Q: The target is a phage tail protein from Eubacteriales, possibly just one domain: MIETLEFIREQMEILEIPYEFMAWSSDVKYPYFVAEISEIEPTTEDGLEEKKIIITGFTRDNWMELIEVQEKIKKAFPSIGGKTAVLDDGSGIAVFYDTALPIPTGEAELKKIEIYLTIKLWKVE

The starting minibinder, 93 residues long, is: SERELARRFRRLLREAKTEAEFKAAARRIGDIARDELRKEGEDPSYRIYSDFENRVAFVRFTKRGFIISINNAFVILRKKDGKKTVITVPANQ

Folding the sequences together gives this model.
């Protein structure tokens, strides 16, 4: 789990995306992105684990700020084949882009997007 | 060679048209990689995971993972006992 979250954070740093896990803890500057895990499947007999992560982006400027980040993420984590790596503990990870949804807010100026990724992890015992 | 193995592995996975064929391709890749490790004096067992929908396969030769993927670098890792055998394939080949 910790290695998985660090891998995602590192990818976001490489992409230069303002990103925090679970909640934004610093002063708000738009655009910003926060992630939450929406589901964790039980570990199977072969050690496979599947998670979904939702990266939510916010801006008060134009939609292009969010769409540009969506495109960076989609390119970094292709839907087919995904972004794969071997983590420091020897586990295998694959991260796949699923979809993105613009979400209406209660404020006309506040724009919100949800970006969905699937994570597959084959853990070391 | 490393490039020849990578092209062979990618071809095996790409040619599979069903889930069963994809899993068999992952097993075939495991056998080929095991034969390469045997040339270096190792005789590891392996386990596979395959996901036809996402076109991803993992082949693991010990409790420490070896990873093979269609769309990313292929990596074969050894145990943490100080010997390393790595086959890396660039994702964009």
């Amino acid at each position: 789990m910790i290695e998985t979250l660090e891998f995602i954070r590192e990818q976001m740093e490489i992409l230069e995306i303002p990103y925090e896990f679970m909640a934004w803890s610093s002063d708000v500057k738009y655009p910003y992105f926060v992630a939450e895990i929406s589901e964790i499947e039980p570990t199977t007999e072969d050690g496979l684990e599947e998670k979904k992560i939702i990266i939510t982006g916010f801006t008060r400027d134009n939609w292009m700020e969010l769409i540009e980040v969506q495109e960076k993420i989609k390119k970094a984590f292709p839907s087919i084949g995904g972004k794969t790596a071997v983590l420091d503990d020897g586990s295998g990870i694959a991260v796949f882009y699923d979809t993105a949804l613009p979400i209406p807010t209660g404020e006309a100026e506040l724009k919100k997007i949800e970006i969905y990724l699937t994570i597959k992890l084959w853990k070391v015992e | 060679s490393e490039r020849e193995l990578a092209r062979r592995f990618r071809r095996l996975l790409r040619e599979a048209k069903t889930e069963a064929e994809f899993k068999a391709a992952a097993r075939r890749i495991g056998d080929i990689a095991r034969d390469e490790l045997r040339k270096e004096g190792e005789d590891p067992s392996y386990r596979i995971y395959s996901d036809f929908e996402n076109r991803v396969a993992f082949v693991r030769f010990t409790k420490r993972g070896f990873i093979i993927s269609i769309n990313n670098a292929f990596v074969i890792l050894r145990k943490k006992d100080g010997k390393k055998t790595v086959i890396t394939v660039p994702a964009n080949q």

Where is the site?

A: It spans target strand residues within T84–W122, and loops at E45–L48, P78–G82 and K123–E125. All structures and outcomes here are computed, not measured. The starting binder, our first working design, cannot be placed reliably on the target.

Q: Does Y49F/R55Y/N72G, in the binder's first, second and fourth strands, enhance binding?

A: No, it is predicted to reduce it. Neither design docks convincingly, so the comparison is uncertain and unexplained.

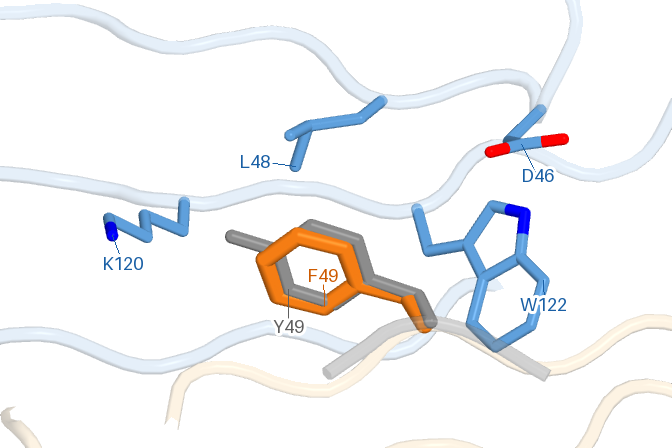
Y49F near target D46, L48, K120 and W122, with the old side chain gray, the new orange and target residues blue. Throughout, dashed lines are the polar contacts of just the one model drawn; some don't hold up in repeat predictions, and the text doesn't count them.

Q: What is the expected affinity change for D51I/N54H/I67V, in the first strand, following loop and third strand?

A: A decrease, again doubtful because neither design has dependable contacts.

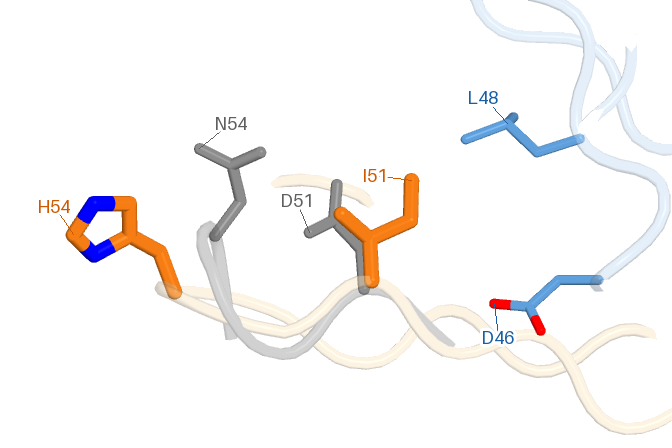
N54H and D51I near target D46 and L48, with the old binder laid onto the new pose.

Q: F58I/V75W, in the second and fourth strands: good idea or bad?

A: Bad; predicted binding drops, though the placement remains too uncertain to say why.

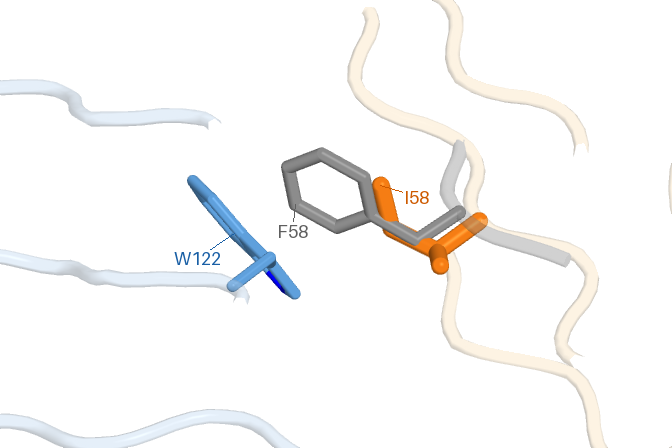
F58I near target W122, with the old binder laid onto the new pose.

Q: Loop residue N54 has no established contacts. How does N54R fare?

A: Far better in the predictions, and it becomes the working design. The binder now docks, with R54 forming a salt bridge to target D98, lying against target F96 and hydrogen-bonding to the target backbone at S79 and G81. Arginine's reach and positive charge probably anchor the complex.

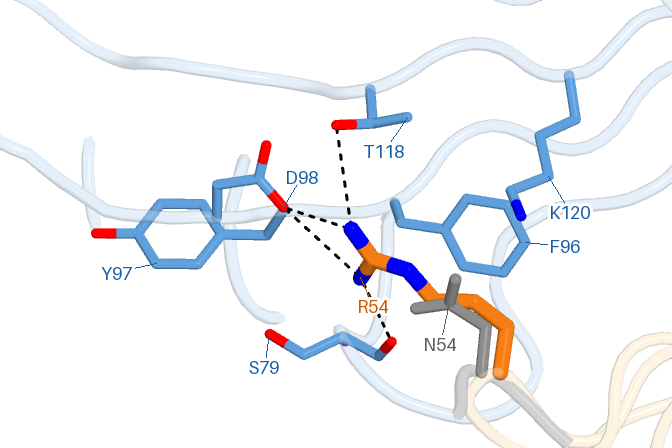
N54R near target S79, F96, Y97, D98, T118 and K120.

Q: Besides those R54 contacts, binder V56 touches target F96, and binder N71 hydrogen-bonds to target I80's backbone. What is the impact of R54H/V56Y/N71E?

A: Predicted binding strength decreases sharply, and the defined pose disappears. Losing arginine is a likely cause, though the mutations aren't separated.

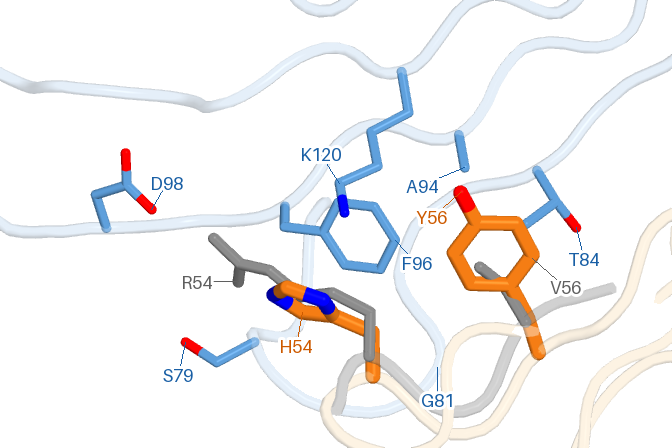
R54H and V56Y near target S79, G81, F96 and D98.

Q: Say whether V56R alone, replacing that contact with target F96, raises binding.

A: It doesn't; predicted binding falls steeply and docking becomes unreliable. A long, charged side chain probably fits poorly in this nonpolar spot.

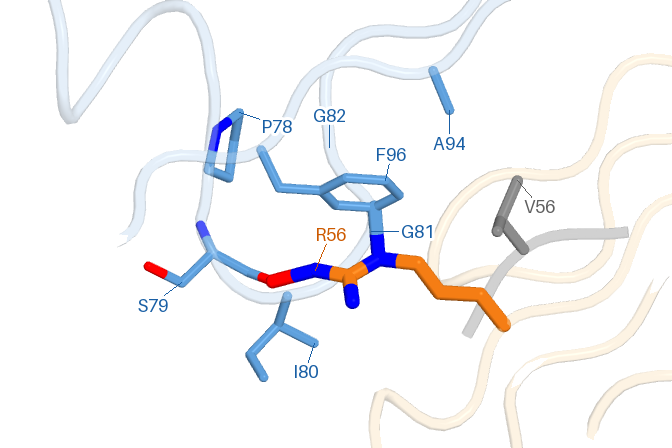
V56R near target I80, G81, A94 and F96.

Q: Binder S69, N71 and N72, around the turn after the third strand, hydrogen-bond to target G81, I80 and T84 respectively. Does S69H/N71Y/N72Q enhance binding?

A: No, the prediction is weaker binding. H69 and Q72 bond to target T84 and Y71 rests on target G81, but the bonds to the target loop's backbone go. Smaller polar residues may fit it better.

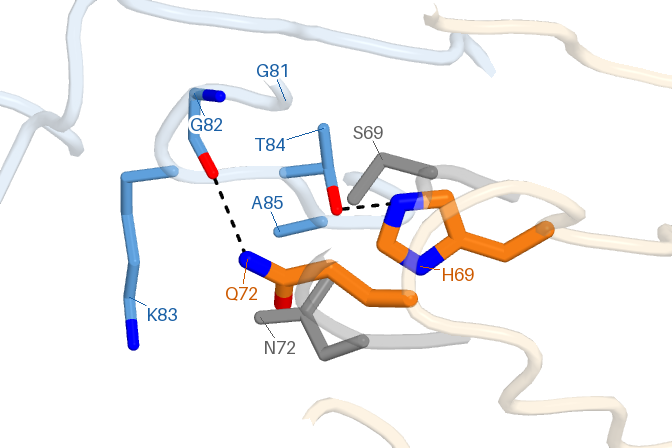
N72Q and S69H near target G81, G82, T84 and A85.

Q: Binder D51 pairs with target K120, loop residue K63 grazes target D89 and V124, and N71 bonds to target I80. What change is expected for D51F/K63I/N71S?

A: None to speak of, so it isn't kept. The pose shifts: F51 leans on target K120, I63 makes no lasting contact and S71 bonds to target T84. Gains seem to offset losses.

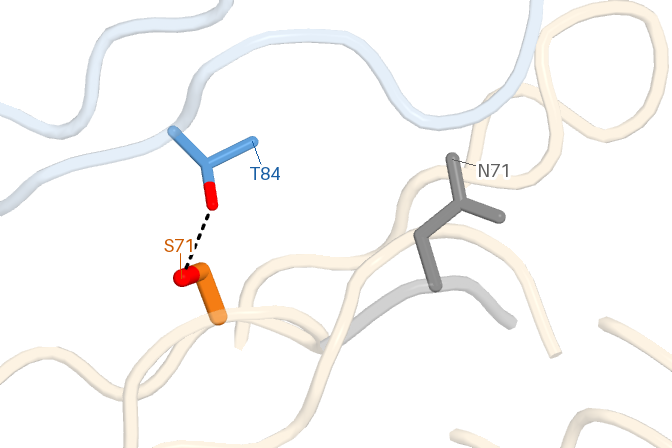
N71S near target T84, with the old binder laid onto the new pose.

Q: Binder Y49 touches target W122 and bonds to target D46's backbone; K84, in the binder's fifth strand, has no regular partner. Is Y49V/K84N a good idea?

A: Neither good nor bad; predicted binding holds steady, and it isn't adopted. V49 meets target D46, L48 and W122, suggesting that tyrosine's hydrogen bond is dispensable.

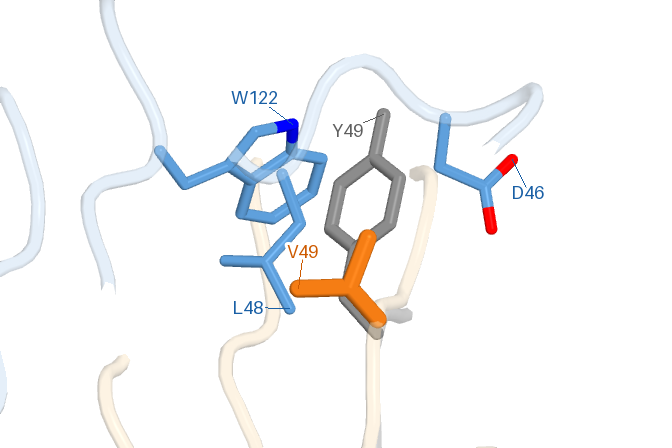
Y49V near target D46, L48 and W122.

Q: In the binder's second strand, F58 covers target S91, G92 and W122, and R60 bonds to target K123's backbone. How does F58N/R60V fare?

A: Far worse by prediction, with no trustworthy pose. Losing either the ring or the bond could be responsible.

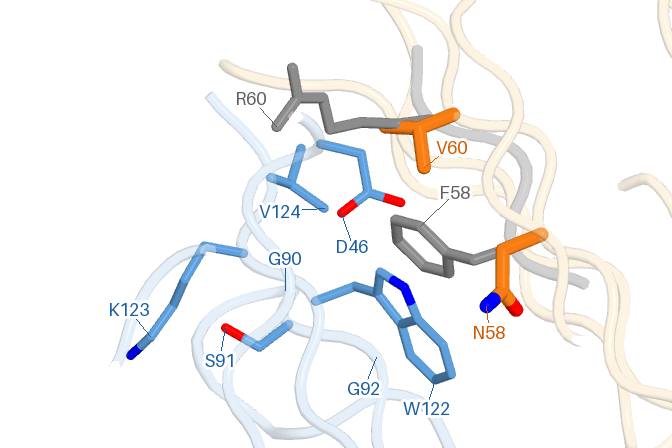
F58N and R60V near target S91, G92, W122 and K123.

Q: What is the impact of replacing only that ring, with F58K?

A: Predicted binding strength decreases greatly, again without a settled pose. Lysine probably cannot supply the broad nonpolar face that suits target G92 and W122.

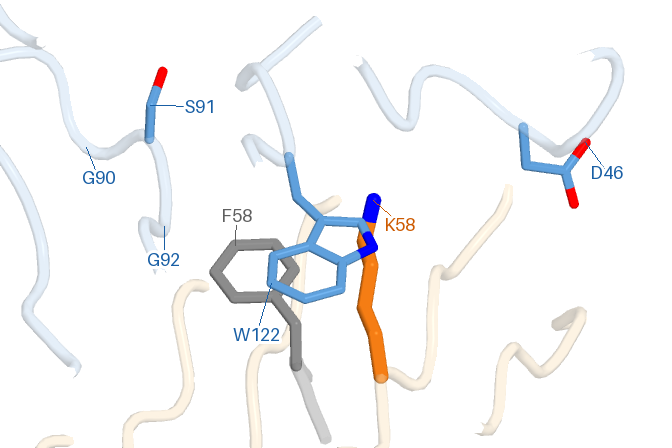
F58K near target S91, G92 and W122.

Q: Binder Y49 still meets target D46 and W122, third-strand G65 skims target V86 and G90, and loop residue I70 skims target I80 and G81. Say whether Y49F/G65I/I70S raises binding.

A: It does in the prediction, and becomes the working design. F49 touches target L48 and W122, S70 stays peripheral, and I65 covers target S91, G92 and W122. That added nonpolar surface plausibly helps, but no mutation is isolated.

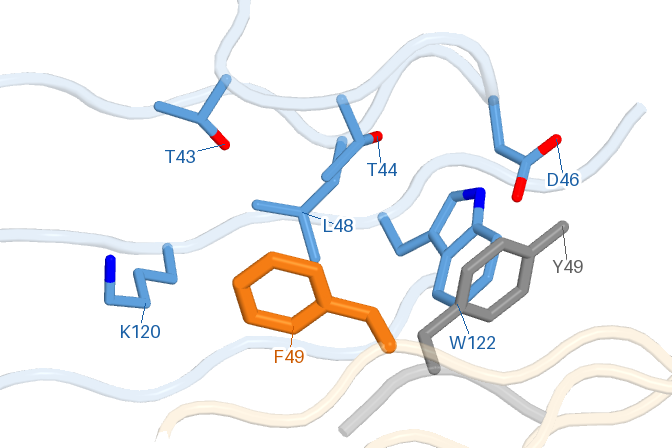
Y49F near target D46, L48, K120 and W122.

Q: Binder R47, in the first strand, pairs with target D46, R54 with target D98, and fourth-strand F74 lies on target T84 and A85. Does R47Q/R54H/F74L enhance binding?

A: No, predicted binding is much weaker. Q47 touches target W122, H54 keeps target G81 and F96, and L74 meets target A85 and V86. The salt bridges are lost, as is binder R60's to target E125, which may explain the fall.

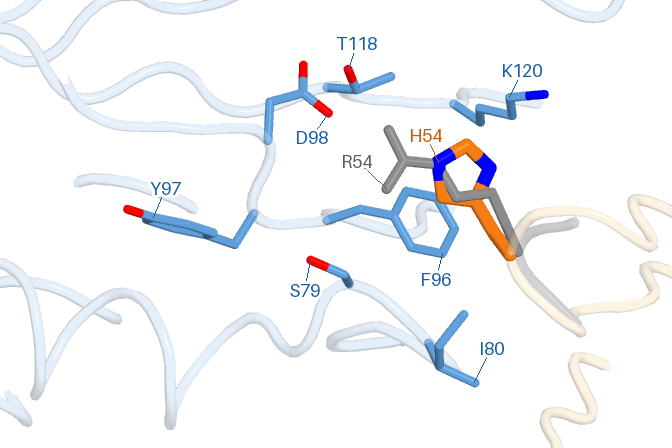
R54H near target S79, F96, D98 and T118.

Q: Binder loop residue E53 brushes target I80, N71 bonds to that residue's backbone, and N72 brushes target T84. What change is expected for E53W/N71L/N72F?

A: A large decrease, with docking no longer reliable. These bulky nonpolar replacements may crowd the target loop while giving up a hydrogen bond.

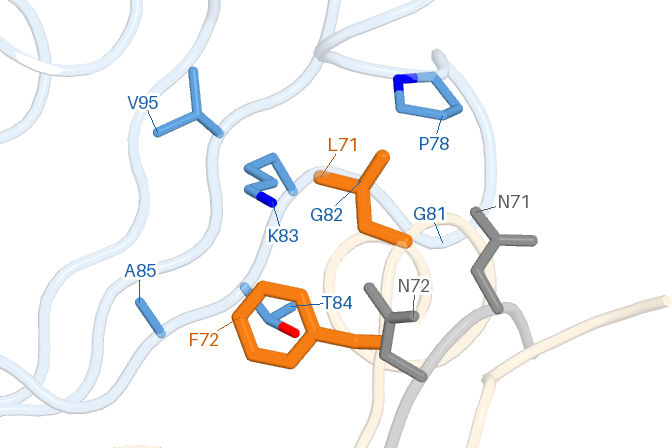
N72F and N71L near target P78, G81, G82 and T84, with the mutant laid onto the earlier pose.

Q: Binder I65 covers target S91, G92 and W122, while S70 and N71 sit by target I80. I65T/S70A/N71R: good idea or bad?

A: Bad; predicted binding drops. T65 and A70 make no lasting contact, and R71 touches target P78 and G81 without the backbone bond. This fits a role for isoleucine at 65, without proving it.

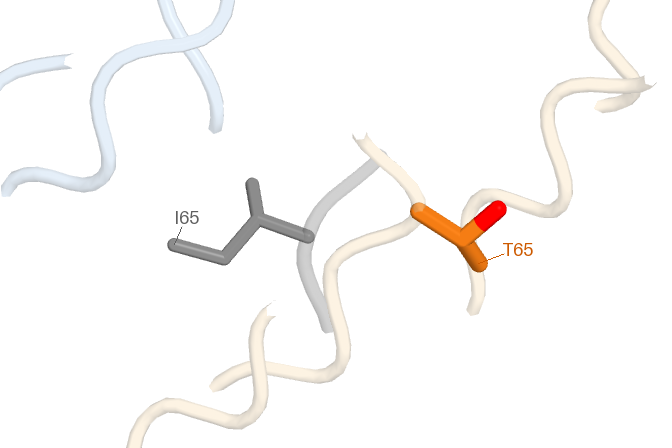
I65T, with the old binder laid onto the new pose and no target residue close enough to draw.

Q: Binder F58 now spans target G92, A94, K120 and W122, and I67 touches target T84 and G92. How does F58L/I67Y fare?

A: It is predicted to fare worse. L58 keeps only target W122, Y67 loses touch, and binder I65 loses contacts too. The nonpolar cluster seems sensitive to shape.

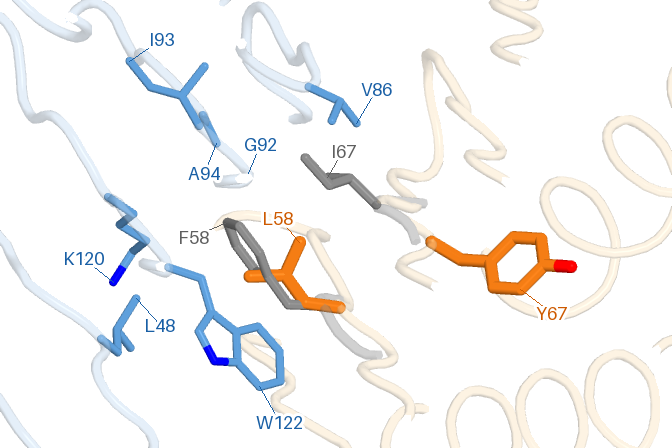
F58L and I67Y near target G92, A94, K120 and W122.

Q: Fourth-strand I76 rests against target V86. What is the impact of I76L?

A: Predicted binding strength is essentially unaffected, so isoleucine stays. L76 only grazes target V86, suggesting that this contact contributes little.

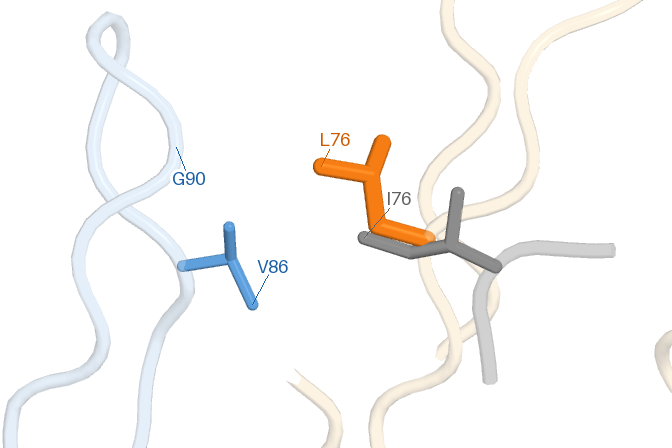
I76L near target V86 and G90.

Q: First-strand S50 has no regular partner, and binder F74 lies on target T84 and A85. Say whether S50T/F74V raises binding.

A: It does, by prediction, and both mutations are kept. T50 remains off the interface, V74 touches target T84 and V86, and binder D51 lies closer against target K120. Both new residues are beta-branched and may steady their strands, but their effects aren't separated.

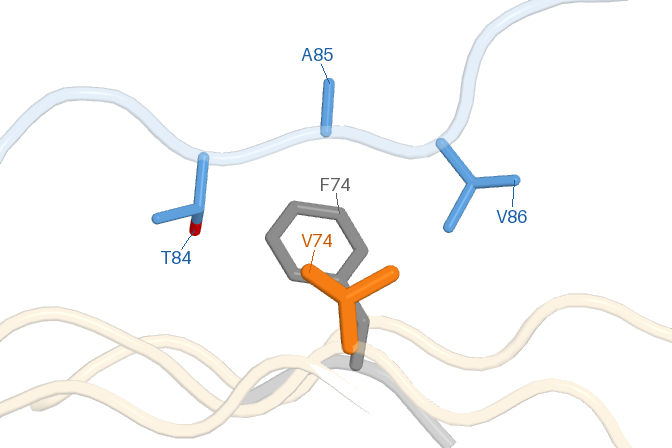
F74V near target T84, A85 and V86.

Q: Which design is best overall?

A: The one carrying Y49F/S50T/N54R/G65I/I70S/F74V, with a confidently modelled interface and far better predicted binding than the start: SERELARRFRRLLREAKTEAEFKAAARRIGDIARDELRKEGEDPSYRIFTDFERRVAFVRFTKRIFIISSNNAVVILRKKDGKKTVITVPANQ

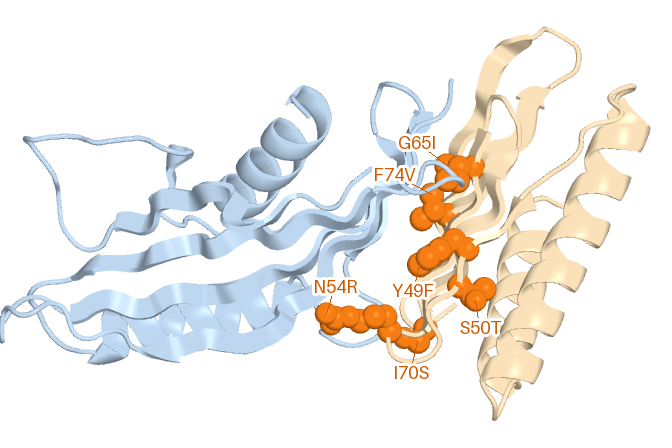
The whole final complex, target pale blue and binder pale orange, with side chains that differ from the start as orange spheres.

Q: What does this target want from a binder?

A: The predictions most clearly favor arginine at binder position 54, reaching target D98 and the backbone around target S79, with a compact nonpolar V56 against target F96. They also favor a nonpolar cluster of binder F49, F58, I65 and I67 over target L48, G92 and W122. Position 58 appears to need its ring, whereas 49 seems to tolerate valine.

On less direct evidence, they favor binder R47 and R60 opposite target D46 and E125, small polar residues at 69, 71 and 72 along target I80–T84, and aliphatic residues at 74 and 76 by target V86. The salt bridge from binder D51 to target K120 appears replaceable.

They disfavor positive charge at binder positions 56 and 58. Histidine at 54 and bulky residues around 69–72 also look best avoided, though those appear only in combined mutants.